# Varying a nanobody against a type IV pilus biogenesis protein

The target is a type IV pilus biogenesis protein from Salipiger marinus: MAQTGTPPQIAATATTQAPLPRSRPLLLGVFGRDQHRAALVLKKNGRTEAVGIGDMVDGAQVVAIDQNRIALARRGAAQWITLPN

The starting nanobody, numbered sequentially along its chain: QVQLVESGGGVVQPGRSLRLSCAASGSVSGIFEMGWYRQAPGKQRELVASIYLQIGITNYADSVKGRFTISRDNSKNTMYLQMNSLKPEDTAVYYCYANAVTLTPSGGWVLEKYWGQGTQVTVSS

This is the structural model for those sequences.
């Protein structure tokens, strides 16, 4: 690979080096479409898990999954968690 | 399912640079993390760098911080590792990996890990 040919798009990529947010559960990604979606979450115990509507995560139930956020219900209240970007 | 093809390895002198590429193909829509491990002779495989694809957050081993940069080209499902200021202790086989979320036939979701074949990097005077 020639040094003079450094790819400009690679050197200027949108990849940001930043530490992961410390809040948990942390939404890492959303997969699937419509009513058949999974959310990838980093839990308080440090493990990563794919969850769907009805699953429990860190003491809350997943009640909705949109393309960039999930809704978690605990003790009768709902909280939206959005992708950190 | 997911196939990973690595390229860019070689033999270089200390202080020089190399750029590794990893092209992903197949069922790539579920991939959430890609990265590089390396294994030197007689040593355990160690994580070098990783990137979470949907959020763009990167992680690096302490031994490579400031010298190596992981990046990707979303349009080509290709991940890169730019390795600058190479040292003899960077000599190893470098493996691309991908972690993916996969829908099972029963309608559940599972995590699967895929590996490339490995590419040799040798840093020697």

All structures and binding outcomes here are computed predictions, not experimental measurements.

## 1. Y52F

The starting nanobody is our first template, the design to beat. Its Y52, in CDR2, rests against target L20 and L28, and phenylalanine removes only the hydroxyl. The variant is predicted to bind worse. It has no reliable pose, so the hydroxyl may matter, though the leucine contacts do not explain why.

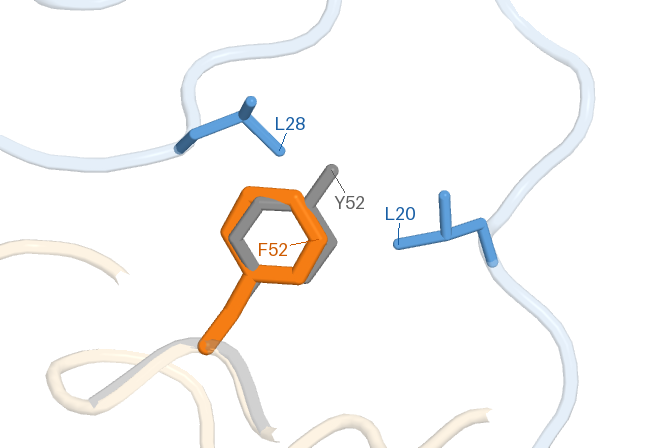
Y52F overlaid on the template's pose near target L20 and L28, with the old side chain gray, the new one orange and target residues blue. Each close-up shows one of several predicted models, with close polar atoms joined by dashes; the text goes by what most predictions agree on, which may be fewer bonds.

## 2. I57Y

Also in CDR2, I57 touches only target L20. With tyrosine here the modelled interface improves, and this variant becomes the template. Y57 reaches target T16, A18, P19, L20, P21 and P84, and hydrogen-bonds to the P84 backbone. A broad ring probably suits these proline-rich loops, which offer flat, nonpolar surfaces.

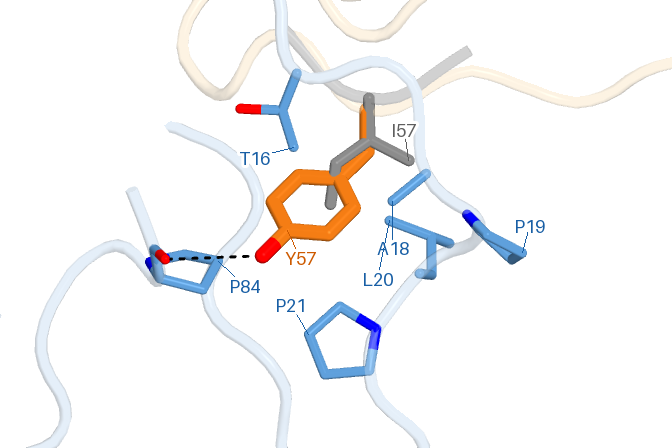
I57Y among target T16, A18, P19, L20, P21 and P84.

## 3. W109H

W109, in CDR3, lies against target F31, H36, R37 and A38. The histidine variant scores far below the template and cannot be placed with confidence. A smaller, more polar ring likely cannot cover the surface that the indole does.

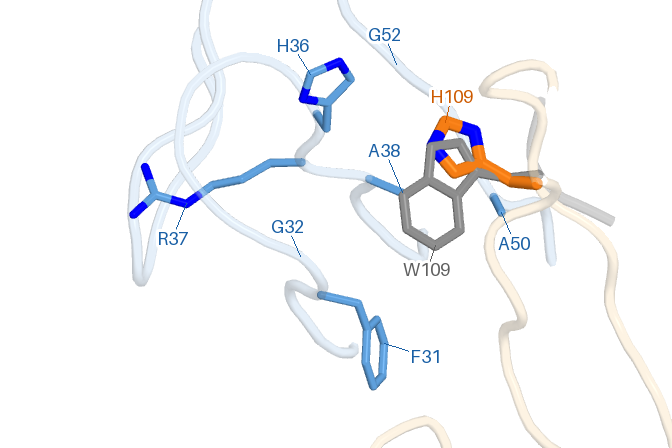
W109H with target residues including F31, H36, R37 and A38.

## 4. Y57E and G107S

Glutamate replaces Y57, which spans the target loops around L20 and P84, while serine replaces CDR3's G107, whose backbone hydrogen-bonds to target H36. The pair makes a far poorer predicted binder, with no dependable pose. A charge among leucine and prolines is a plausible cause, but this variant cannot separate the two changes.

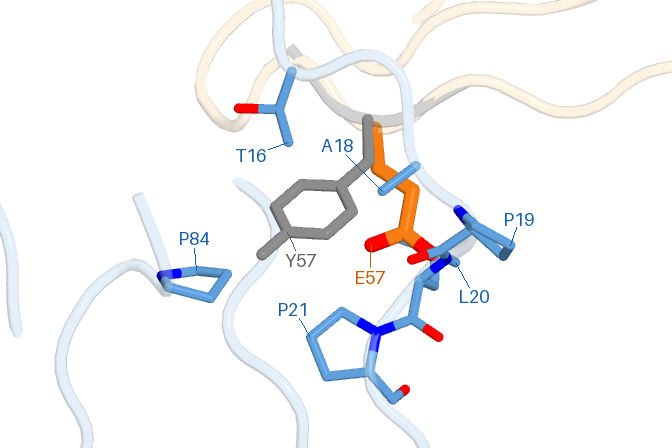
Y57E overlaid on the template's pose near target T16, A18, P19, L20, P21 and P84.

## 5. L111T

CDR3's L111 leans on target L40. Shortening it to threonine leaves predicted binding about the same, and the template stays. T111 only grazes target L40 and A50, suggesting that the leucine's packing contributes little.

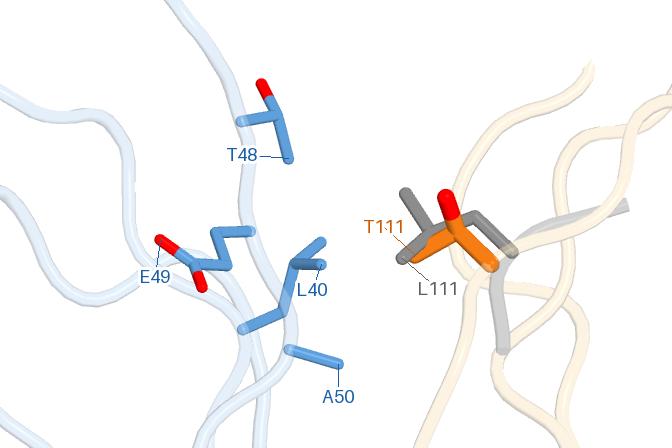
L111T beside target L40, T48, E49 and A50.

## 6. Y52G

Glycine strips away the whole side chain that Y52 lays against target L20 and L28. The modelled interface deteriorates sharply, and no convincing pose emerges. The change presumably uncovers both leucines and may also loosen CDR2.

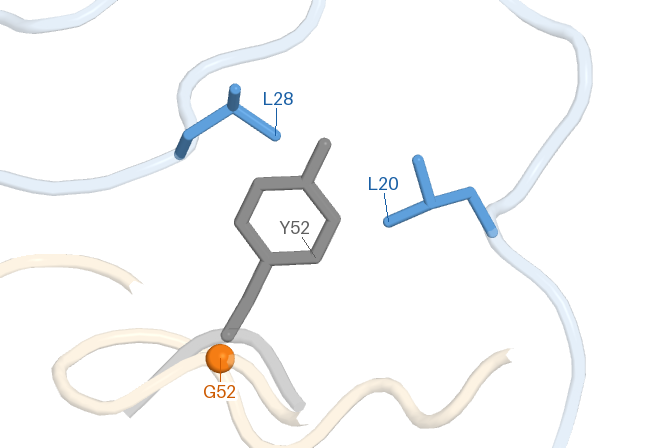
Y52G overlaid on the template's pose near target L20 and L28.

## 7. F32Y

In CDR1, F32 meets target F31 and L40, both on strands. The tyrosine variant is predicted to bind better and takes over as template. Y32 has the same partners, so the contacts leave the gain unexplained. Perhaps the hydroxyl suits a partly exposed edge while the ring keeps its packing.

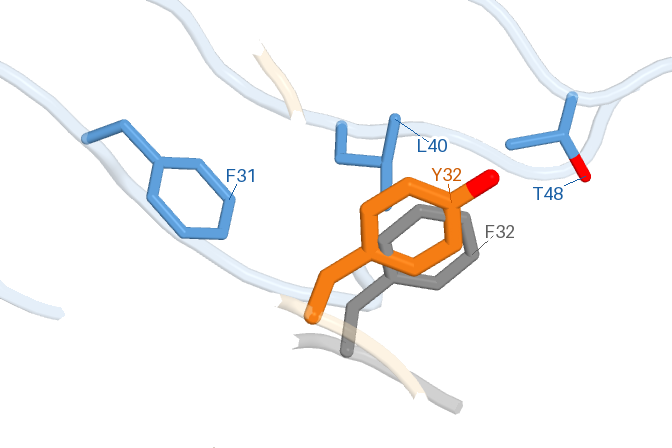
F32Y with target F31, L40 and T48.

## 8. W109F

The binder's W109 now covers target F31, G32, H36, R37 and A38. Phenylalanine in its place scores below the template. F109 keeps only R37 and A38, and the pose shifts, bringing binder Y32 to target T48 and binder Y57 to target T16. Aromatic character alone seems insufficient without the indole's reach.

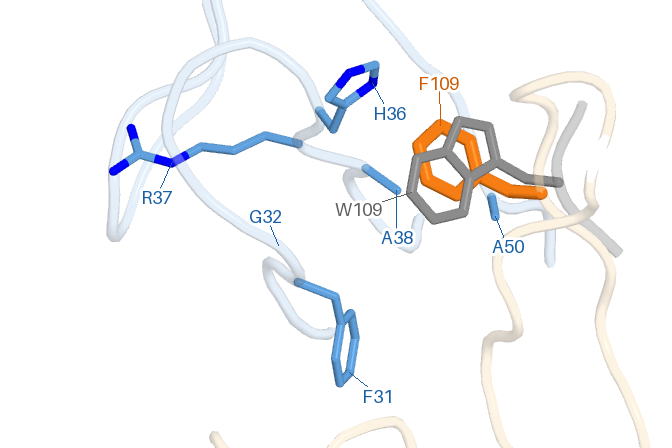
W109F with target F31, G32, H36, R37, A38 and A50.

## 9. G107N

Asparagine adds a side chain at G107, which hydrogen-bonds to target H36 through its backbone. The variant scores level with the template and is set aside. The backbone bond survives, and framework Y60 gains a hydrogen bond to target Q17. Since this position tolerates a side chain, Y57E is the likelier culprit in variant 4.

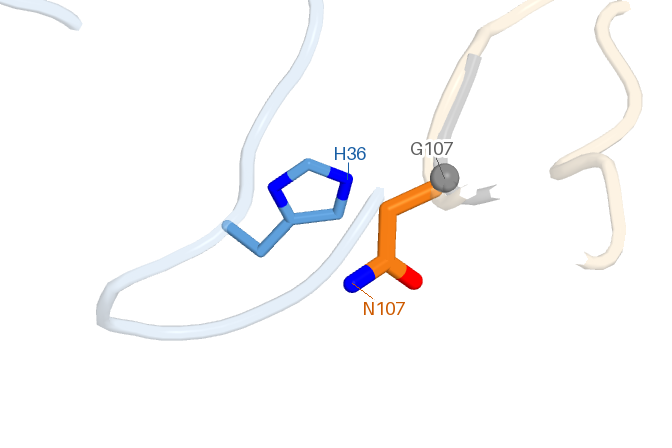
G107N next to target H36.

## 10. T58E

T58, in CDR2, contacts target T16. With glutamate the modelled interface is neither better nor worse, so threonine stays. E58 just brushes target Q17, and the pose moves: binder Y52, I55 and Y57 lose target L20, L83 and P21, respectively. The contacts do not show why those losses cost so little.

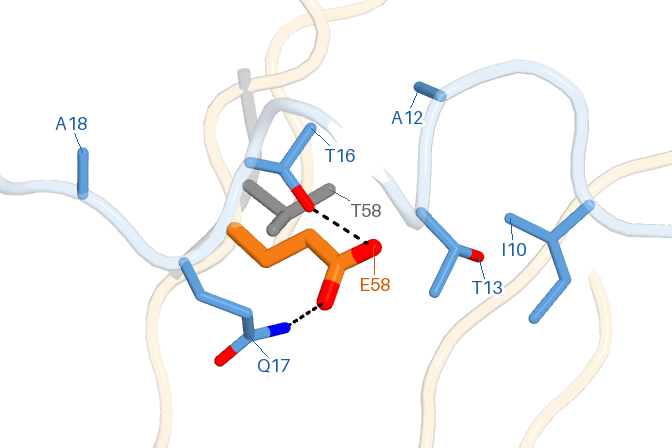
T58E near target I10, A12, T13, T16, Q17 and A18.

## 11. I55T

CDR2's I55 sits against target L28, L83 and P84. Threonine, smaller but also beta-branched, gives a better predicted binder and a new template. T55 retains L28 and P84 as the pose shifts. Binder I51 reaches target Q17, binder Y57 reaches target L26, and binder G56 forms a backbone-to-backbone hydrogen bond with target A18, although binder Q54 loses target F31. Less bulk may let CDR2 settle more closely against the target loop.

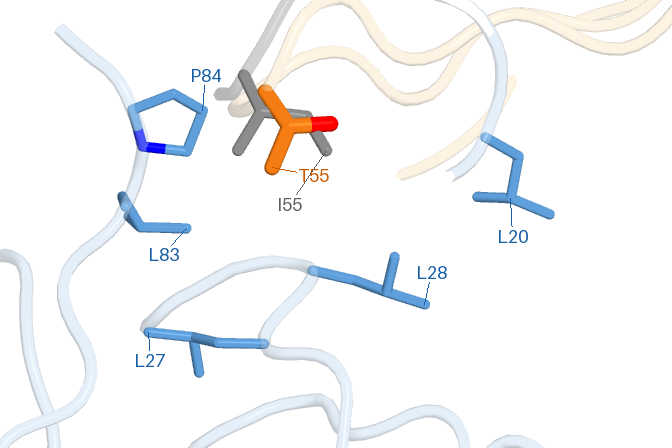
I55T with target L20, L27, L28, L83 and P84.

## 12. Y57K

In this template, Y57 nestles among target L20, P21, L26 and P84. The lysine variant is predicted to bind far worse, and its placement is uncertain. A flexible, charged chain is probably a poor substitute for a ring in such nonpolar surroundings.

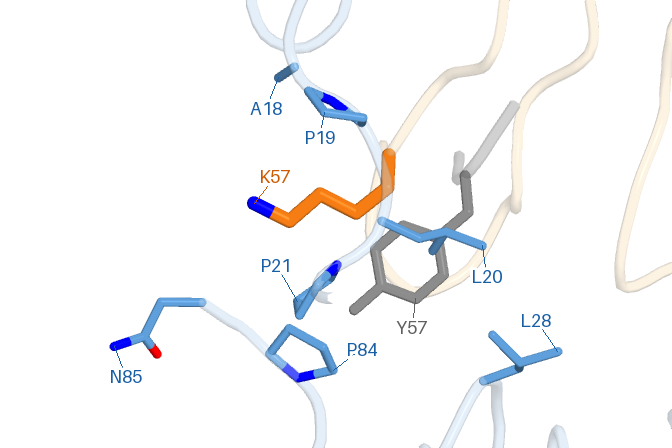
Y57K among target residues including P19, L20, P21, L28 and P84.

## 13. Y52W

Tryptophan enlarges the ring that Y52 presents to target L20 and L28. This variant scores far below the template. W52 keeps L28 but trades L20 for L40, while binder Y57 picks up target L28. With phenylalanine and glycine also poorer, the site appears to favor both tyrosine's size and its hydroxyl.

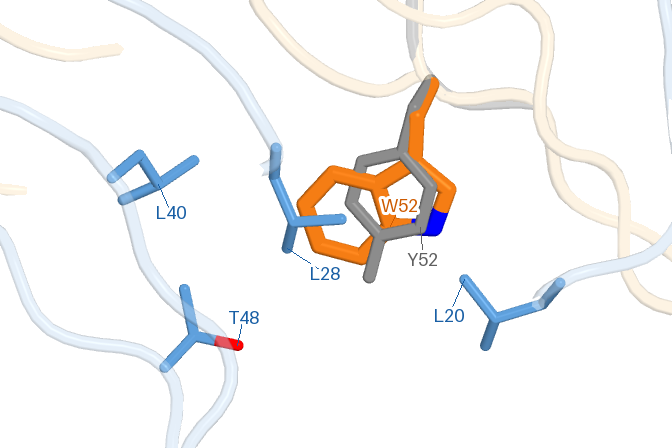
Y52W near target L20, L28, L40 and T48, with the earlier binder overlaid on the new pose.

## 14. W109M

Methionine puts a flexible, nonpolar chain where W109 spans target F31, G32, H36, R37 and A38. The modelled interface deteriorates greatly. M109 touches only A38. Like histidine and phenylalanine, it probably supplies too little surface for this broad patch.

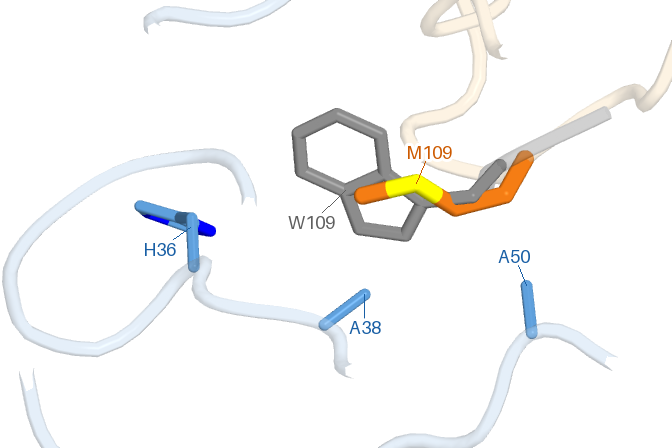
W109M near target H36, A38 and A50, with the earlier binder overlaid on the new pose.

## 15. V101L

V101, in CDR3, contacts target F31. Lengthening it to leucine makes an about equally good predicted binder, and the template is unchanged. L101 adds target A50, but binder L111 loses target L40, so gain and loss may cancel.

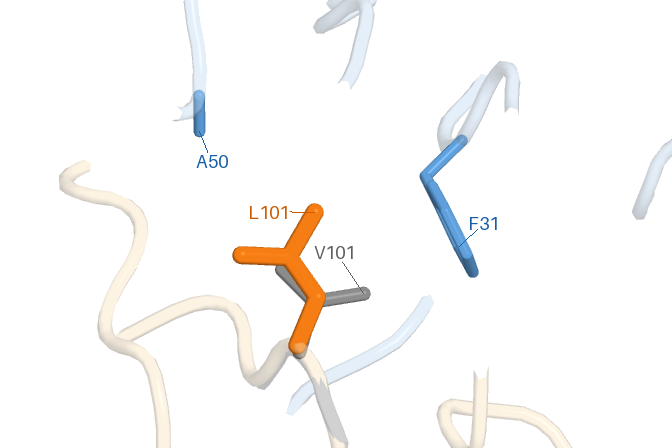
V101L by target F31 and A50, with the earlier binder overlaid on the new pose.

## 16. Y32D

Aspartate replaces the Y32 ring that rests on target F31 and L40. The variant is predicted to bind worse. D32 still touches both, and framework R72 gains a hydrogen bond to the backbone of target A14. The likely trouble is chemical: a carboxylate gives up water beside nonpolar side chains that offer nothing in return.

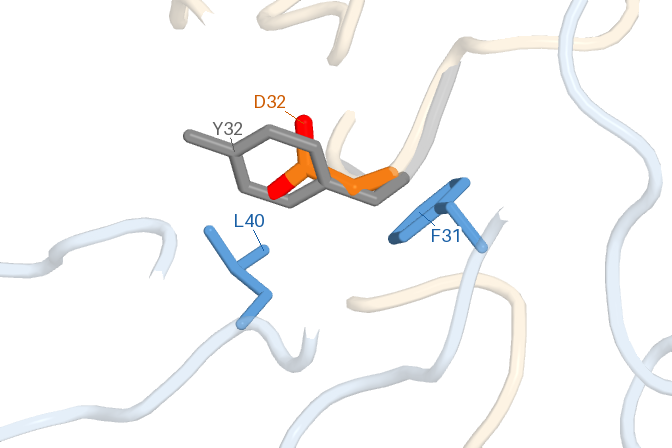
Y32D by target F31 and L40, with the earlier binder overlaid on the new pose.

## 17. V101L and L111Q

Two CDR3 residues change together: V101, which touches target F31, becomes leucine, and L111, which touches target L40, becomes glutamine. The modelled interface improves, and both changes enter the template. L101 contacts target F31 and A50, while Q111 hydrogen-bonds to the backbone of target T48. V101L alone was neutral, which points to the glutamine, though it may need L101 alongside it.

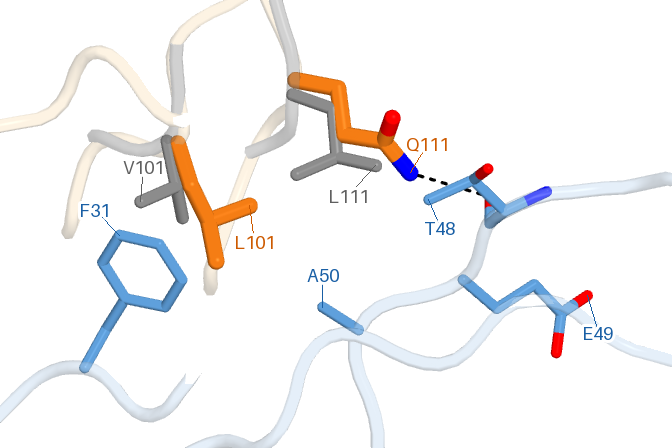
V101L and L111Q near target F31, T48, E49 and A50, with the earlier binder overlaid on the new pose.

## 18. T55I and Y57I

Both CDR2 positions return to isoleucine: T55, which touches target L28 and P84, and Y57, which touches target L20, P21, L26 and P84. The result is a far poorer predicted binder without a trustworthy pose. Each change undoes an earlier gain, so both may contribute, in unknown shares.

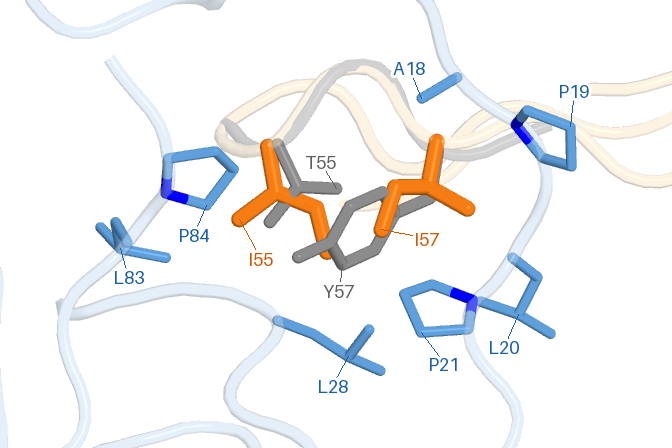
T55I and Y57I overlaid on the template's pose near target residues including L20, P21, L28 and P84.

## What the predictions favor

The best design is variant 17, carrying F32Y, I55T, I57Y, V101L and L111Q. It is predicted to bind far better than the starting nanobody, and its interface is modelled with confidence.

Its sequence: QVQLVESGGGVVQPGRSLRLSCAASGSVSGIYEMGWYRQAPGKQRELVASIYLQTGYTNYADSVKGRFTISRDNSKNTMYLQMNSLKPEDTAVYYCYANALTLTPSGGWVQEKYWGQGTQVTVSS

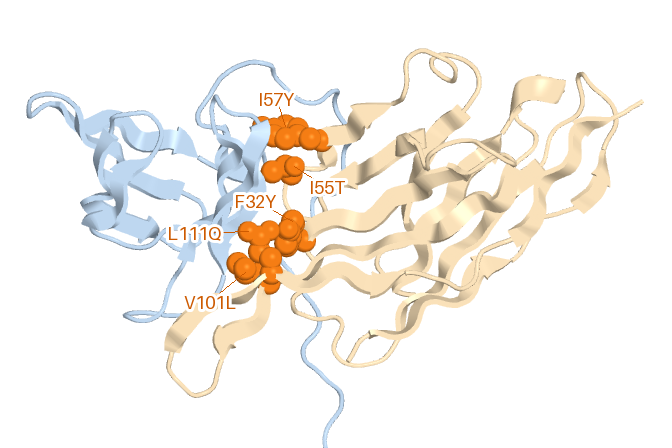
The final complex, with the target pale blue, the binder pale orange and side chains that differ from the start as orange spheres.

The predictions favor aromatic side chains at four binder positions. Y52 covers target L20 and L28, Y57 sits among target L20, P21, L26 and P84, Y32 meets target F31 and L40, and W109 lies on target F31, G32 and A38. Positions 52 and 109 are especially particular, with every replacement tried scoring lower.

Around these rings, the models prefer a small threonine at binder position 55, and a nonpolar L101 paired with a Q111 that can hydrogen-bond to the target backbone. The favored pose also has CDR2 making backbone hydrogen bonds with target A14, A18 and L20. Binder positions 58 and 107 each accept the one substitution tested alone, without benefit.

The changes to avoid are charges at binder positions 32 and 57, a smaller side chain at 109, a larger or smaller one at 52, and isoleucines at 55 and 57.